User: The target is thioredoxin from Methylophilaceae.

Target sequence: MAITKLSQHNFKAVIESNPFVVIDFWAEWCEPCLIFSKTFENVASKHADIMFCTLDTETDPEIASYFNIEQIPCVLAIKNQIVIDGIVGVMPNTSLETSLQEWRDFDTTEINRHFAEKAE

Starting minibinder: QRELRRRREQLLRMMGYLKDLFNDFGLSEEAQDEMMEFYVRYMRKRPDSPFIRKIIREYEEFLEEERQ

Predicted complex (target, then binder):
């Protein structure tokens, strides 16, 4: 149940090998991010089916730019390699739990099929 | 031209198409446009999300620029 630190070196592999990934974008100078990290860790310990990750926007600004992350803290939800949602700002455990359930129920099958057909 | 290509690629990354993380896309512009259109059409059907709304807005701005 450990949270995985993402960087440019493992990002692609983590996303490709995990069907449901949730990423906390943060920075050390961002006090609200540091507060939210505790909530993120606590929630992550309860959901073994989700790959919880962090991305330090100071050490990996290219990844943050890749997703056009403009404000932090920001949680990004990626399911089957599709960005399905994100949330900007600090949120309590219950709000994150509610979002996780909505994301767990979100069906990406048609998007994945369409993308695969166009990429061939 | 070059700016539109970069904008198109940026939008696909924001939607989660990650094959080009460290490489150029191998997709035609037409394929990229069709993929973005489908993503946006599908995402419009879900409950409103500020995050997704921003992606849709940026896509719509891209379409306006492309028509210029």
């Amino acid at each position: 149940m450990a949270i995985t630190k993402l960087s440019q070196h493992n990002f692609k592999a983590v996303i490709e090998s995990n069907p449901f990934v949730v990423i906390d974008f943060w920075a050390e100078w961002c006090e609200p991010c540091l507060i939210f990290s505790k909530t993120f860790e606590n929630v992550a310990s309860k959901h073994a089916d989700i790959m919880f990750c962090t991305l330090d926007t100071e050490t990996d600004p290219e990844i943050a730019s890749y997703f056009n992350i403009e404000q932090i803290p920001c949680v990004l939800a990626i399911k089957n390699q599709i960005v399905i949602d994100g949330i900007v700002g600090v949120m309590p455990n219950t709000s994150l739990e509610t979002s996780l359930q909505e994301w767990r129920d979100f069906d990406t099958t048609e998007i994945n099929r369409h993308f695969a057909e166009k990429a061939e | 031209q070059r700016e539109l290509r970069r904008r198109r690629e940026q939008l696909l990354r924001m939607m989660g198409y990650l094959k080009d993380l460290f490489n150029d896309f191998g997709l035609s512009e037409e394929a990229q446009d069709e993929m973005m259109e489908f993503y946006v059409r599908y995402m419009r059907k879900r409950p409103d999300s500020p995050f997704i709304r921003k992606i849709i807005r940026e896509y719509e701005e891209f379409l306006e620029e492309e028509r210029q």

Reply: Nothing here is measured; every structure and every effect on binding is a model's prediction.

User: If we introduce Gly16Lys into the binder, should we expect it to improve?

Reply: No, expect a large decline. This loop glycine only grazes the target's Gln81, Ile82 and Val83. Lysine instead lies against target Tyr66, the pose shifts, and binder Gln10 and Arg13 lose their contacts with that tyrosine. The loop may need glycine's small size or backbone freedom. The starting sequence remains the best design so far.

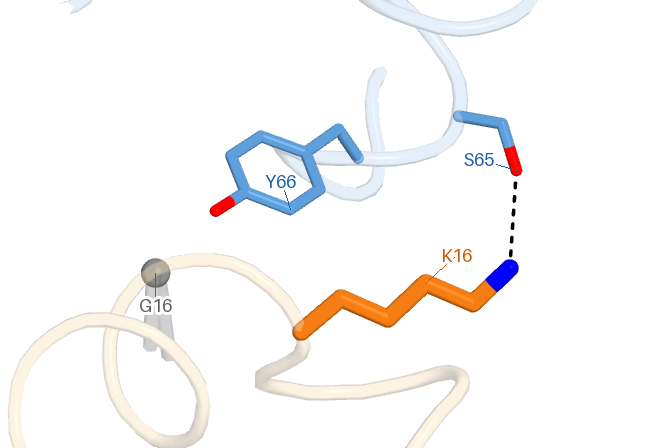
Gly16Lys, with the old binder laid onto the new pose, the old residue gray, the new one orange, and target Ser65 and Tyr66 blue. Throughout, dashed lines are the polar contacts of just the one model drawn; some don't hold up in repeat predictions, and the text doesn't count them.

User: Is Lys19Arg worth synthesizing if my goal is tighter binding?

Reply: Probably not; predicted binding is about the same. In the binder's second helix, lysine brushes target Lys12, while arginine forms a backbone-mediated hydrogen bond with it. The charge is conserved, and the extra bond seems to add little.

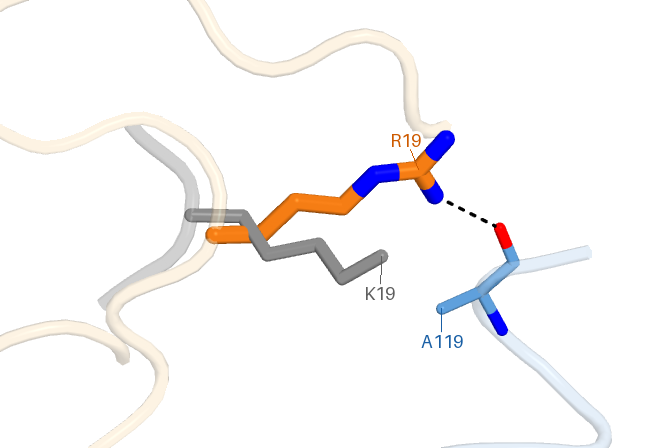
Lys19Arg, shown with target Ala119.

User: For Tyr42Trp, which way does binding move?

Reply: Downward: predicted binding deteriorates. This third-helix tyrosine rests against target Phe106, Glu110 and Ile111 and hydrogen-bonds to the backbone of Asp107. Tryptophan keeps the hydrophobic partners but loses Glu110 and the bond, suggesting that the site suits a ring tipped with a hydroxyl.

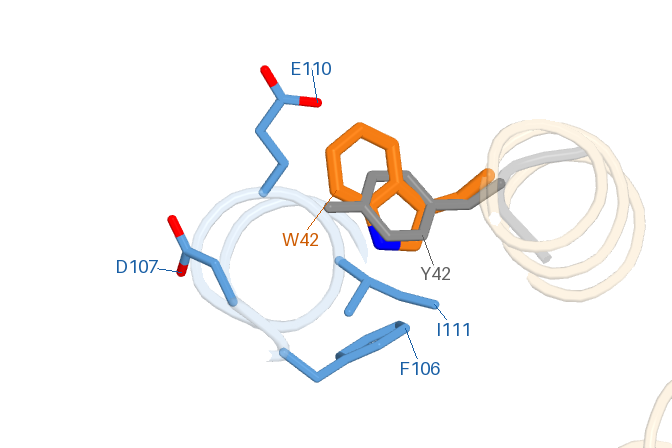
Tyr42Trp beside target Phe106, Asp107, Glu110 and Ile111.

User: Briefly, what is the expected effect of Arg41Glu?

Reply: It is expected to have essentially no effect. Neither side chain at this third-helix position makes lasting contact with the target, which probably explains why reversing the charge is tolerated.

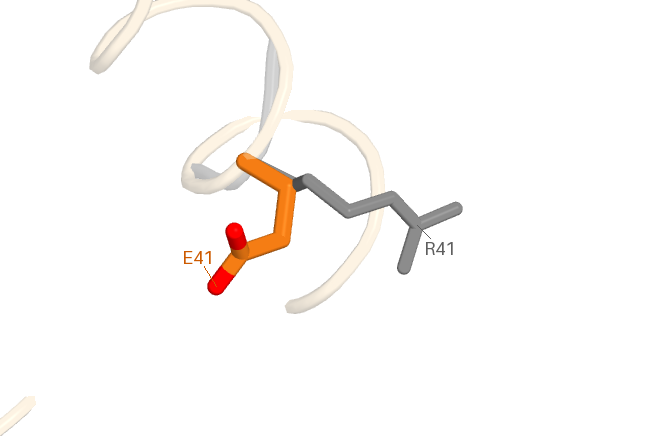
Arg41Glu, with no target residue near enough to draw.

User: Would you keep Ser49His or drop it?

Reply: Either way; predicted binding hardly shifts, so serine stays. This loop serine hydrogen-bonds to target Asp85. Histidine leans against Asp85 and bonds to target Glu102 instead, apparently an even trade of polar contacts.

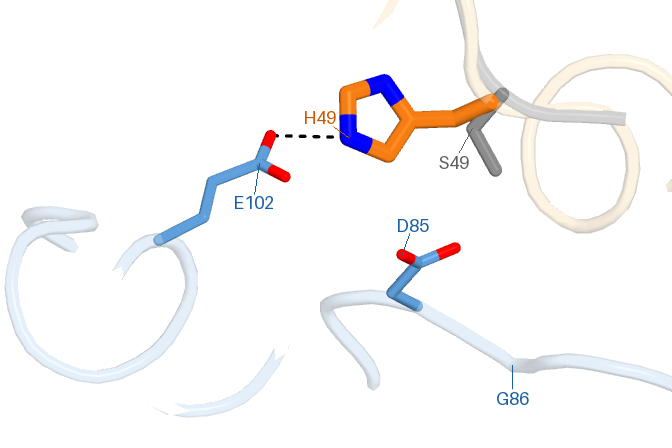
Ser49His with target Asp85, Gly86 and Glu102.

User: Should we expect Met35Phe to improve the binder?

Reply: No, expect a steep decline. From the third helix, methionine reaches target Phe115 and Lys118. Phenylalanine keeps Phe115 but exchanges Lys118 for Ile82, and binder Tyr39 loses its own contact with Phe115. A rigid ring may disturb packing that a flexible chain accommodates.

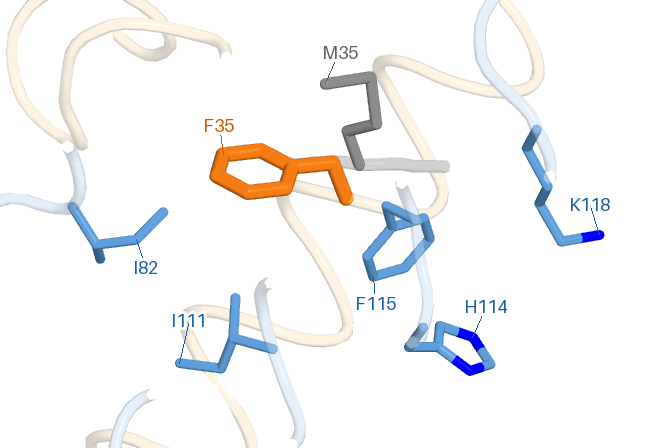
Met35Phe among target Ile82, Phe115 and Lys118.

User: Is Met43Phe worth making for tighter binding?

Reply: No, it is predicted to bind worse. This third-helix methionine sits against target Ile84 and Phe106. Phenylalanine retains both and adds Ile111, but neighboring binder Tyr42 loses touch with target Glu110. The ring may crowd its neighbor, so an added contact need not help.

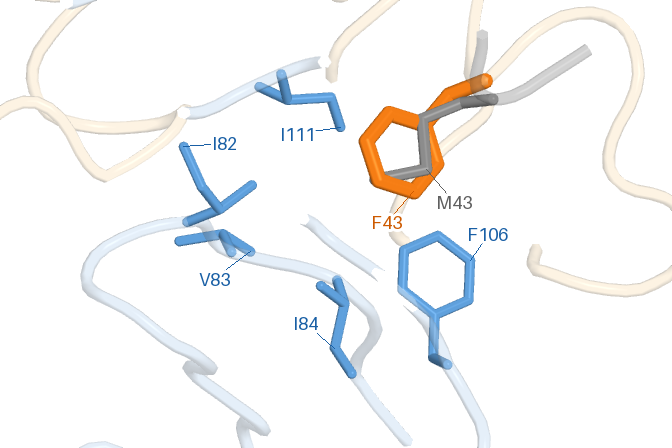
Met43Phe with target Ile84, Phe106 and Ile111.

User: In which direction does Met43Lys take binding?

Reply: Sharply downward, according to the prediction. The variant cannot be placed reliably on the target, so its contacts are unknown. A charge is probably unwelcome beside target Ile84 and Phe106. Together with the previous round, this suggests a need for a side chain that is both nonpolar and pliable.

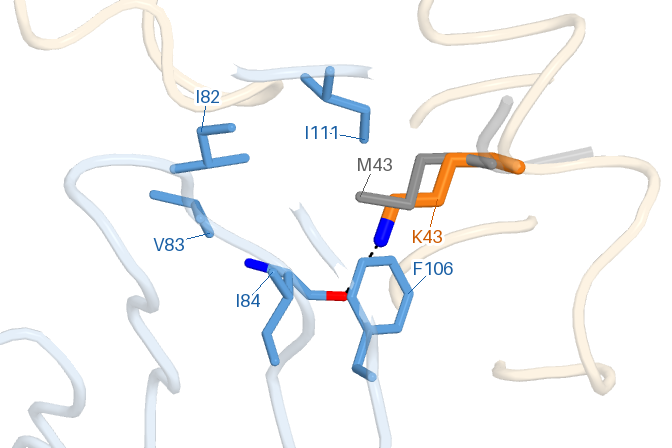
Met43Lys with target Ile84, Phe106 and Ile111.

User: In short, what should Arg46Val do to binding?

Reply: No real effect is expected. The loop arginine forms a salt bridge with target Asp85, hydrogen-bonds to the backbone of Ile84 and touches Phe106. Valine keeps only Phe106. Those polar links may be worth little, or new contacts elsewhere, such as binder Leu18 with target Phe11, may compensate.

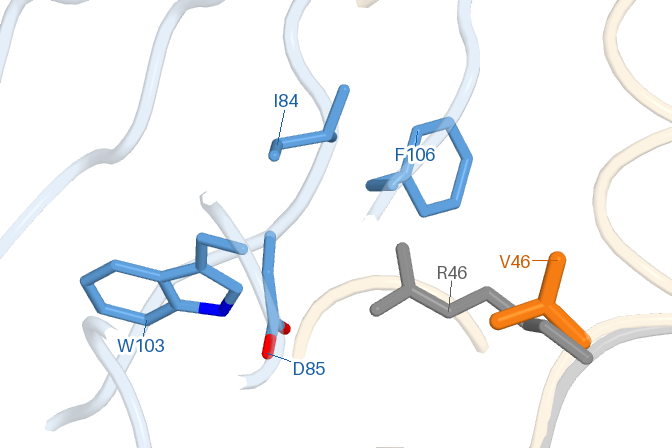
Arg46Val near target Ile84, Asp85, Trp103 and Phe106.

User: Is Met15Tyr one to keep or drop?

Reply: Drop it; predicted binding suffers badly. At the end of the first helix, methionine's backbone hydrogen-bonds to that of target Val83. Tyrosine loses this bond and meets target Asn68, while binder Gln10, Arg13 and Leu21 lose contacts with target Tyr66. The bulky ring may keep the main chain from seating as before.

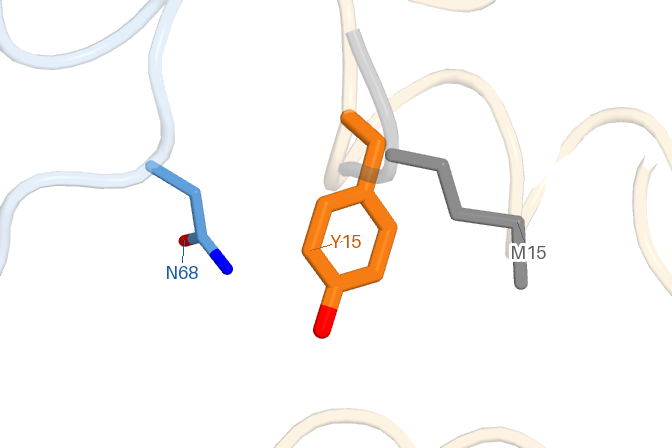
Met15Tyr beside target Asn68, with the old binder overlaid on the new pose.

User: If we introduce Met14Glu, should binding improve?

Reply: No, expect no meaningful change. Both side chains reach from the first helix to target Phe67 and Asn68, so glutamate's carbon stem may stand in for methionine. Binder Lys54 loses its salt bridge with target Glu70 and binder Phe51 gains target Ile69, with little net effect.

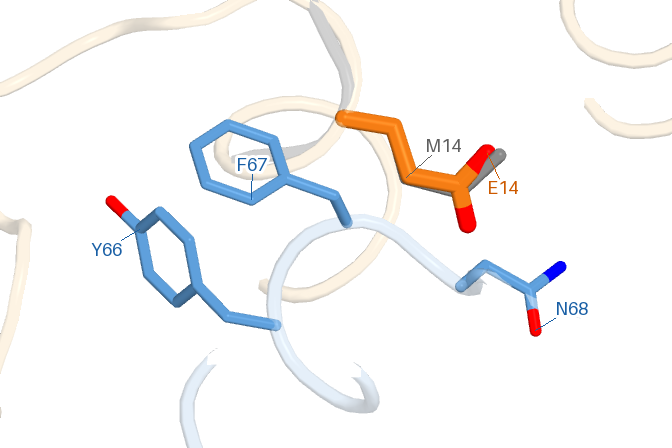
Met14Glu with target Tyr66, Phe67 and Asn68.

User: Would Tyr39Ile be worth synthesizing?

Reply: No, it is predicted to bind far worse. This third-helix tyrosine contacts target Ile82 and Phe115 and hydrogen-bonds to the backbone of Val83. With isoleucine, no dependable binding arrangement emerges. The ring's reach, its hydroxyl or both may matter; this round cannot separate them.

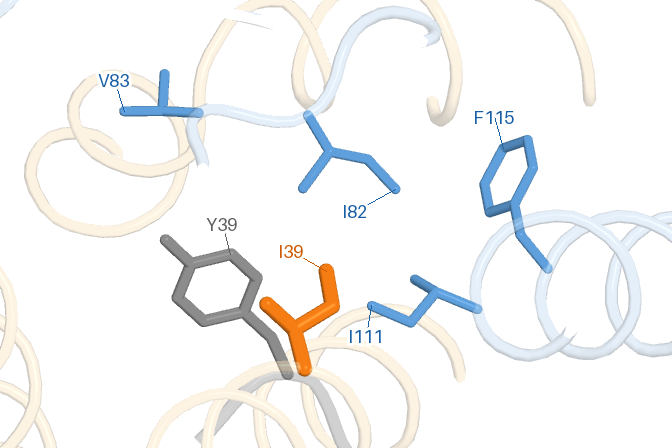
Tyr39Ile among target Ile82, Val83, Ile111 and Phe115.

User: For Gln10Lys, what is the direction of any change?

Reply: No directional change is predicted. The first-helix glutamine hydrogen-bonds to the backbones of target Ser65 and Tyr66. Lysine instead touches and bonds to target Asn68. Either long polar side chain seems able to find a partner here.

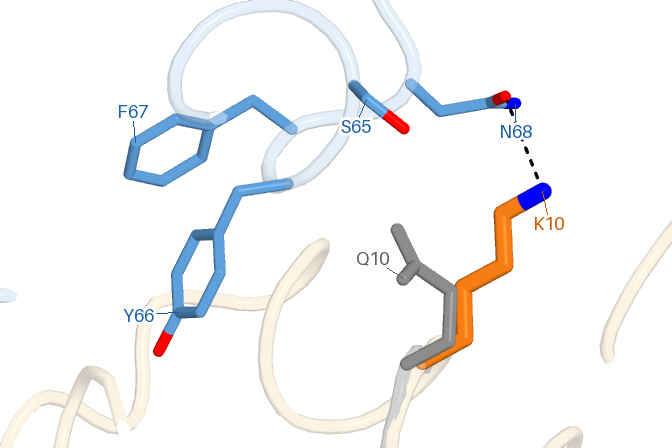
Gln10Lys alongside target Ser65, Tyr66, Phe67 and Asn68.

User: For my report, what is the expected effect of Leu21Phe?

Reply: Binding is expected to stay about level. In the second helix, leucine meets target Phe11, Lys12 and Tyr66. Phenylalanine gives up Lys12 and adds target Ile63 and Phe67. This largely hydrophobic patch appears to accept the ring without rewarding it.

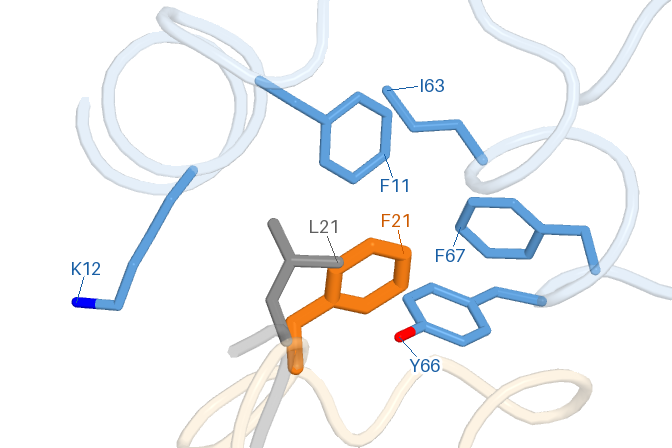
Leu21Phe with target Phe11, Lys12, Ile63, Tyr66 and Phe67.

User: Would you keep or drop Glu58Pro?

Reply: Drop it; modelled binding suffers greatly. Glutamate sits near the like charge of target Glu70, while proline has no regular partner. Removing that repulsion might help, but proline lacks the backbone NH a helix relies on and probably distorts the fourth helix. The pose shifts, and binder Gln10 and Arg13 lose their hold on target Tyr66.

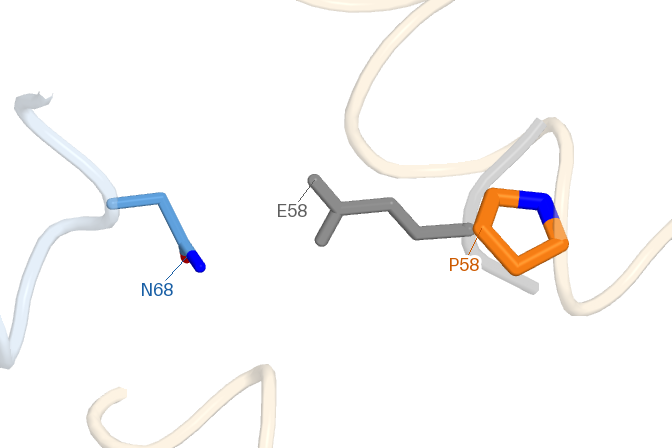
Glu58Pro, shown with target Asn68.

User: If we introduce Lys54Arg, should we expect an improvement?

Reply: Yes, improvement is expected. This fourth-helix lysine forms a salt bridge with target Glu70. Arginine preserves it, lies against Glu70 and adds a hydrogen bond to the backbone of target Asn68, plausibly because its broad guanidinium group can serve both partners. Binder Tyr17 also gains contacts with target Ile15 and Glu16. This becomes the best design so far, and the substitution carries forward.

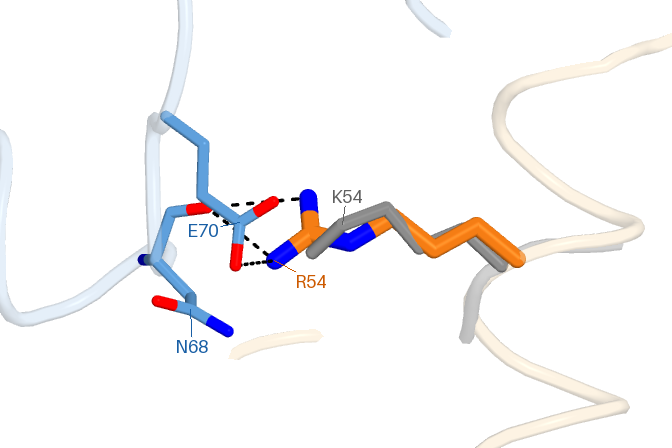
Lys54Arg beside target Asn68 and Glu70.

User: On that background, is Ile52Val worth synthesizing?

Reply: No, weaker binding is predicted. Isoleucine in the fourth helix rests against target Ile84 and Asp85. Valine, one carbon smaller, makes no persistent contact and is probably too short to span the gap. Isoleucine stays.

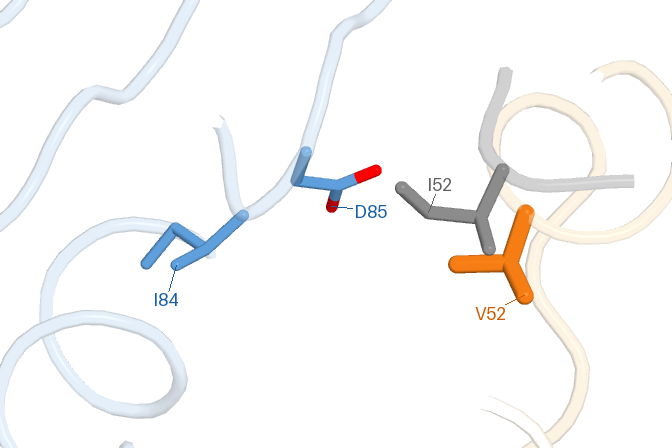
Ile52Val with target Ile84 and Asp85.

User: Which way does Asp20Ala move binding?

Reply: Upward: predicted binding improves. This second-helix aspartate has no stable partner, whereas alanine settles against target Phe115. A methyl group likely suits that aromatic surface better than a carboxylate, and alanine also favors helices. Nearby contacts rearrange and may contribute: binder Gly16 and Tyr17 leave target Tyr66, Ile15 and Glu16 for target Ile82, with Gly16 bonding backbone to backbone. The best design so far is now Asp20Ala/Lys54Arg.

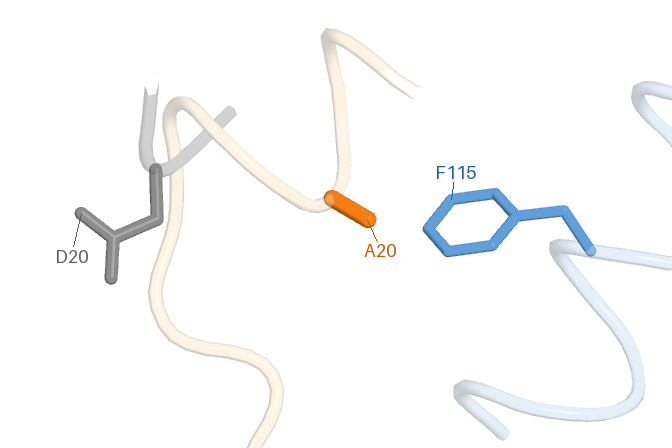
Asp20Ala beside target Phe115, with the old binder overlaid on the new pose.

User: What effect should I expect from adding Leu21Trp?

Reply: It is expected to diminish binding. Leucine now only skims target Tyr66, while tryptophan engages Phe11, Ile63 and Tyr66. However, binder Gly16 and Tyr17 lose their contacts with target Ile82. Phenylalanine is tolerated in the starting design, but here the larger ring may fit only at the loop's expense. Leucine stays.

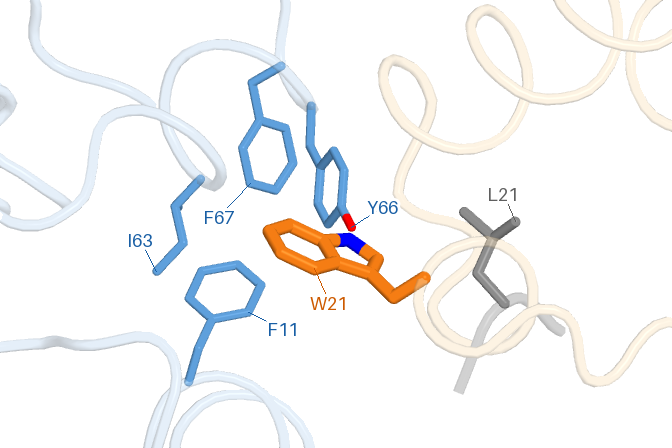
Leu21Trp with target Phe11, Ile63, Tyr66 and Phe67, the old binder overlaid on the new pose.

User: Which design is best overall, and what does this target want from a binder?

Reply: The best is Asp20Ala/Lys54Arg, predicted to bind better than the start, with a confidently modelled interface.

Final sequence: QRELRRRREQLLRMMGYLKALFNDFGLSEEAQDEMMEFYVRYMRKRPDSPFIRRIIREYEEFLEEERQ

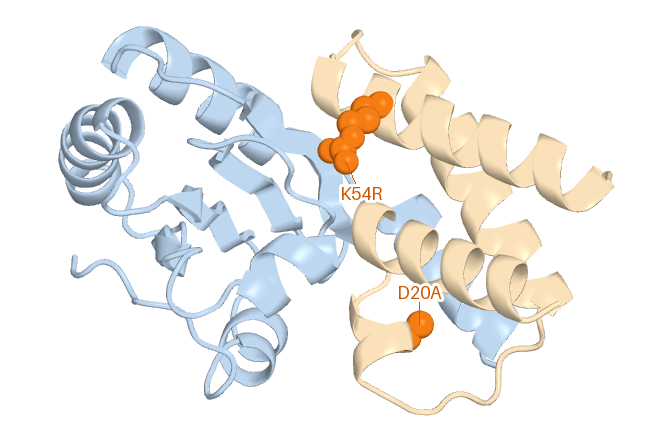
The whole final complex, with the target pale blue, the binder pale orange, and the Asp20Ala/Lys54Arg side chains as orange spheres.

The predictions favor closely fitted coverage of the target's hydrophobic Ile82, Ile84, Phe106, Ile111 and Phe115. On the binder, that means Tyr39 and Tyr42, which combine ring contacts with hydrogen bonds to the target's backbone, flexible methionines at 35 and 43, and small, nonpolar Ala20. They also favor Met15 and Gly16, whose backbones pair with target Val83 and Ile82, the full length of Ile52 beside target Asp85, and Arg54 linking target Asn68 and Glu70.

Binder Leu18, Phe22, Phe38 and Phe51 add hydrophobic contacts, though no round tests them. Binder positions 10, 14, 19, 41, 46 and 49 each tolerate the substitution tried, without predicted gain.

The predictions disfavor replacing Gly16 with lysine, putting bulkier rings at binder positions 15, 35, 42 or 43, and placing tryptophan at 21. They also argue against a positive charge at 43, shorter side chains at 39 or 52, and proline within the fourth helix.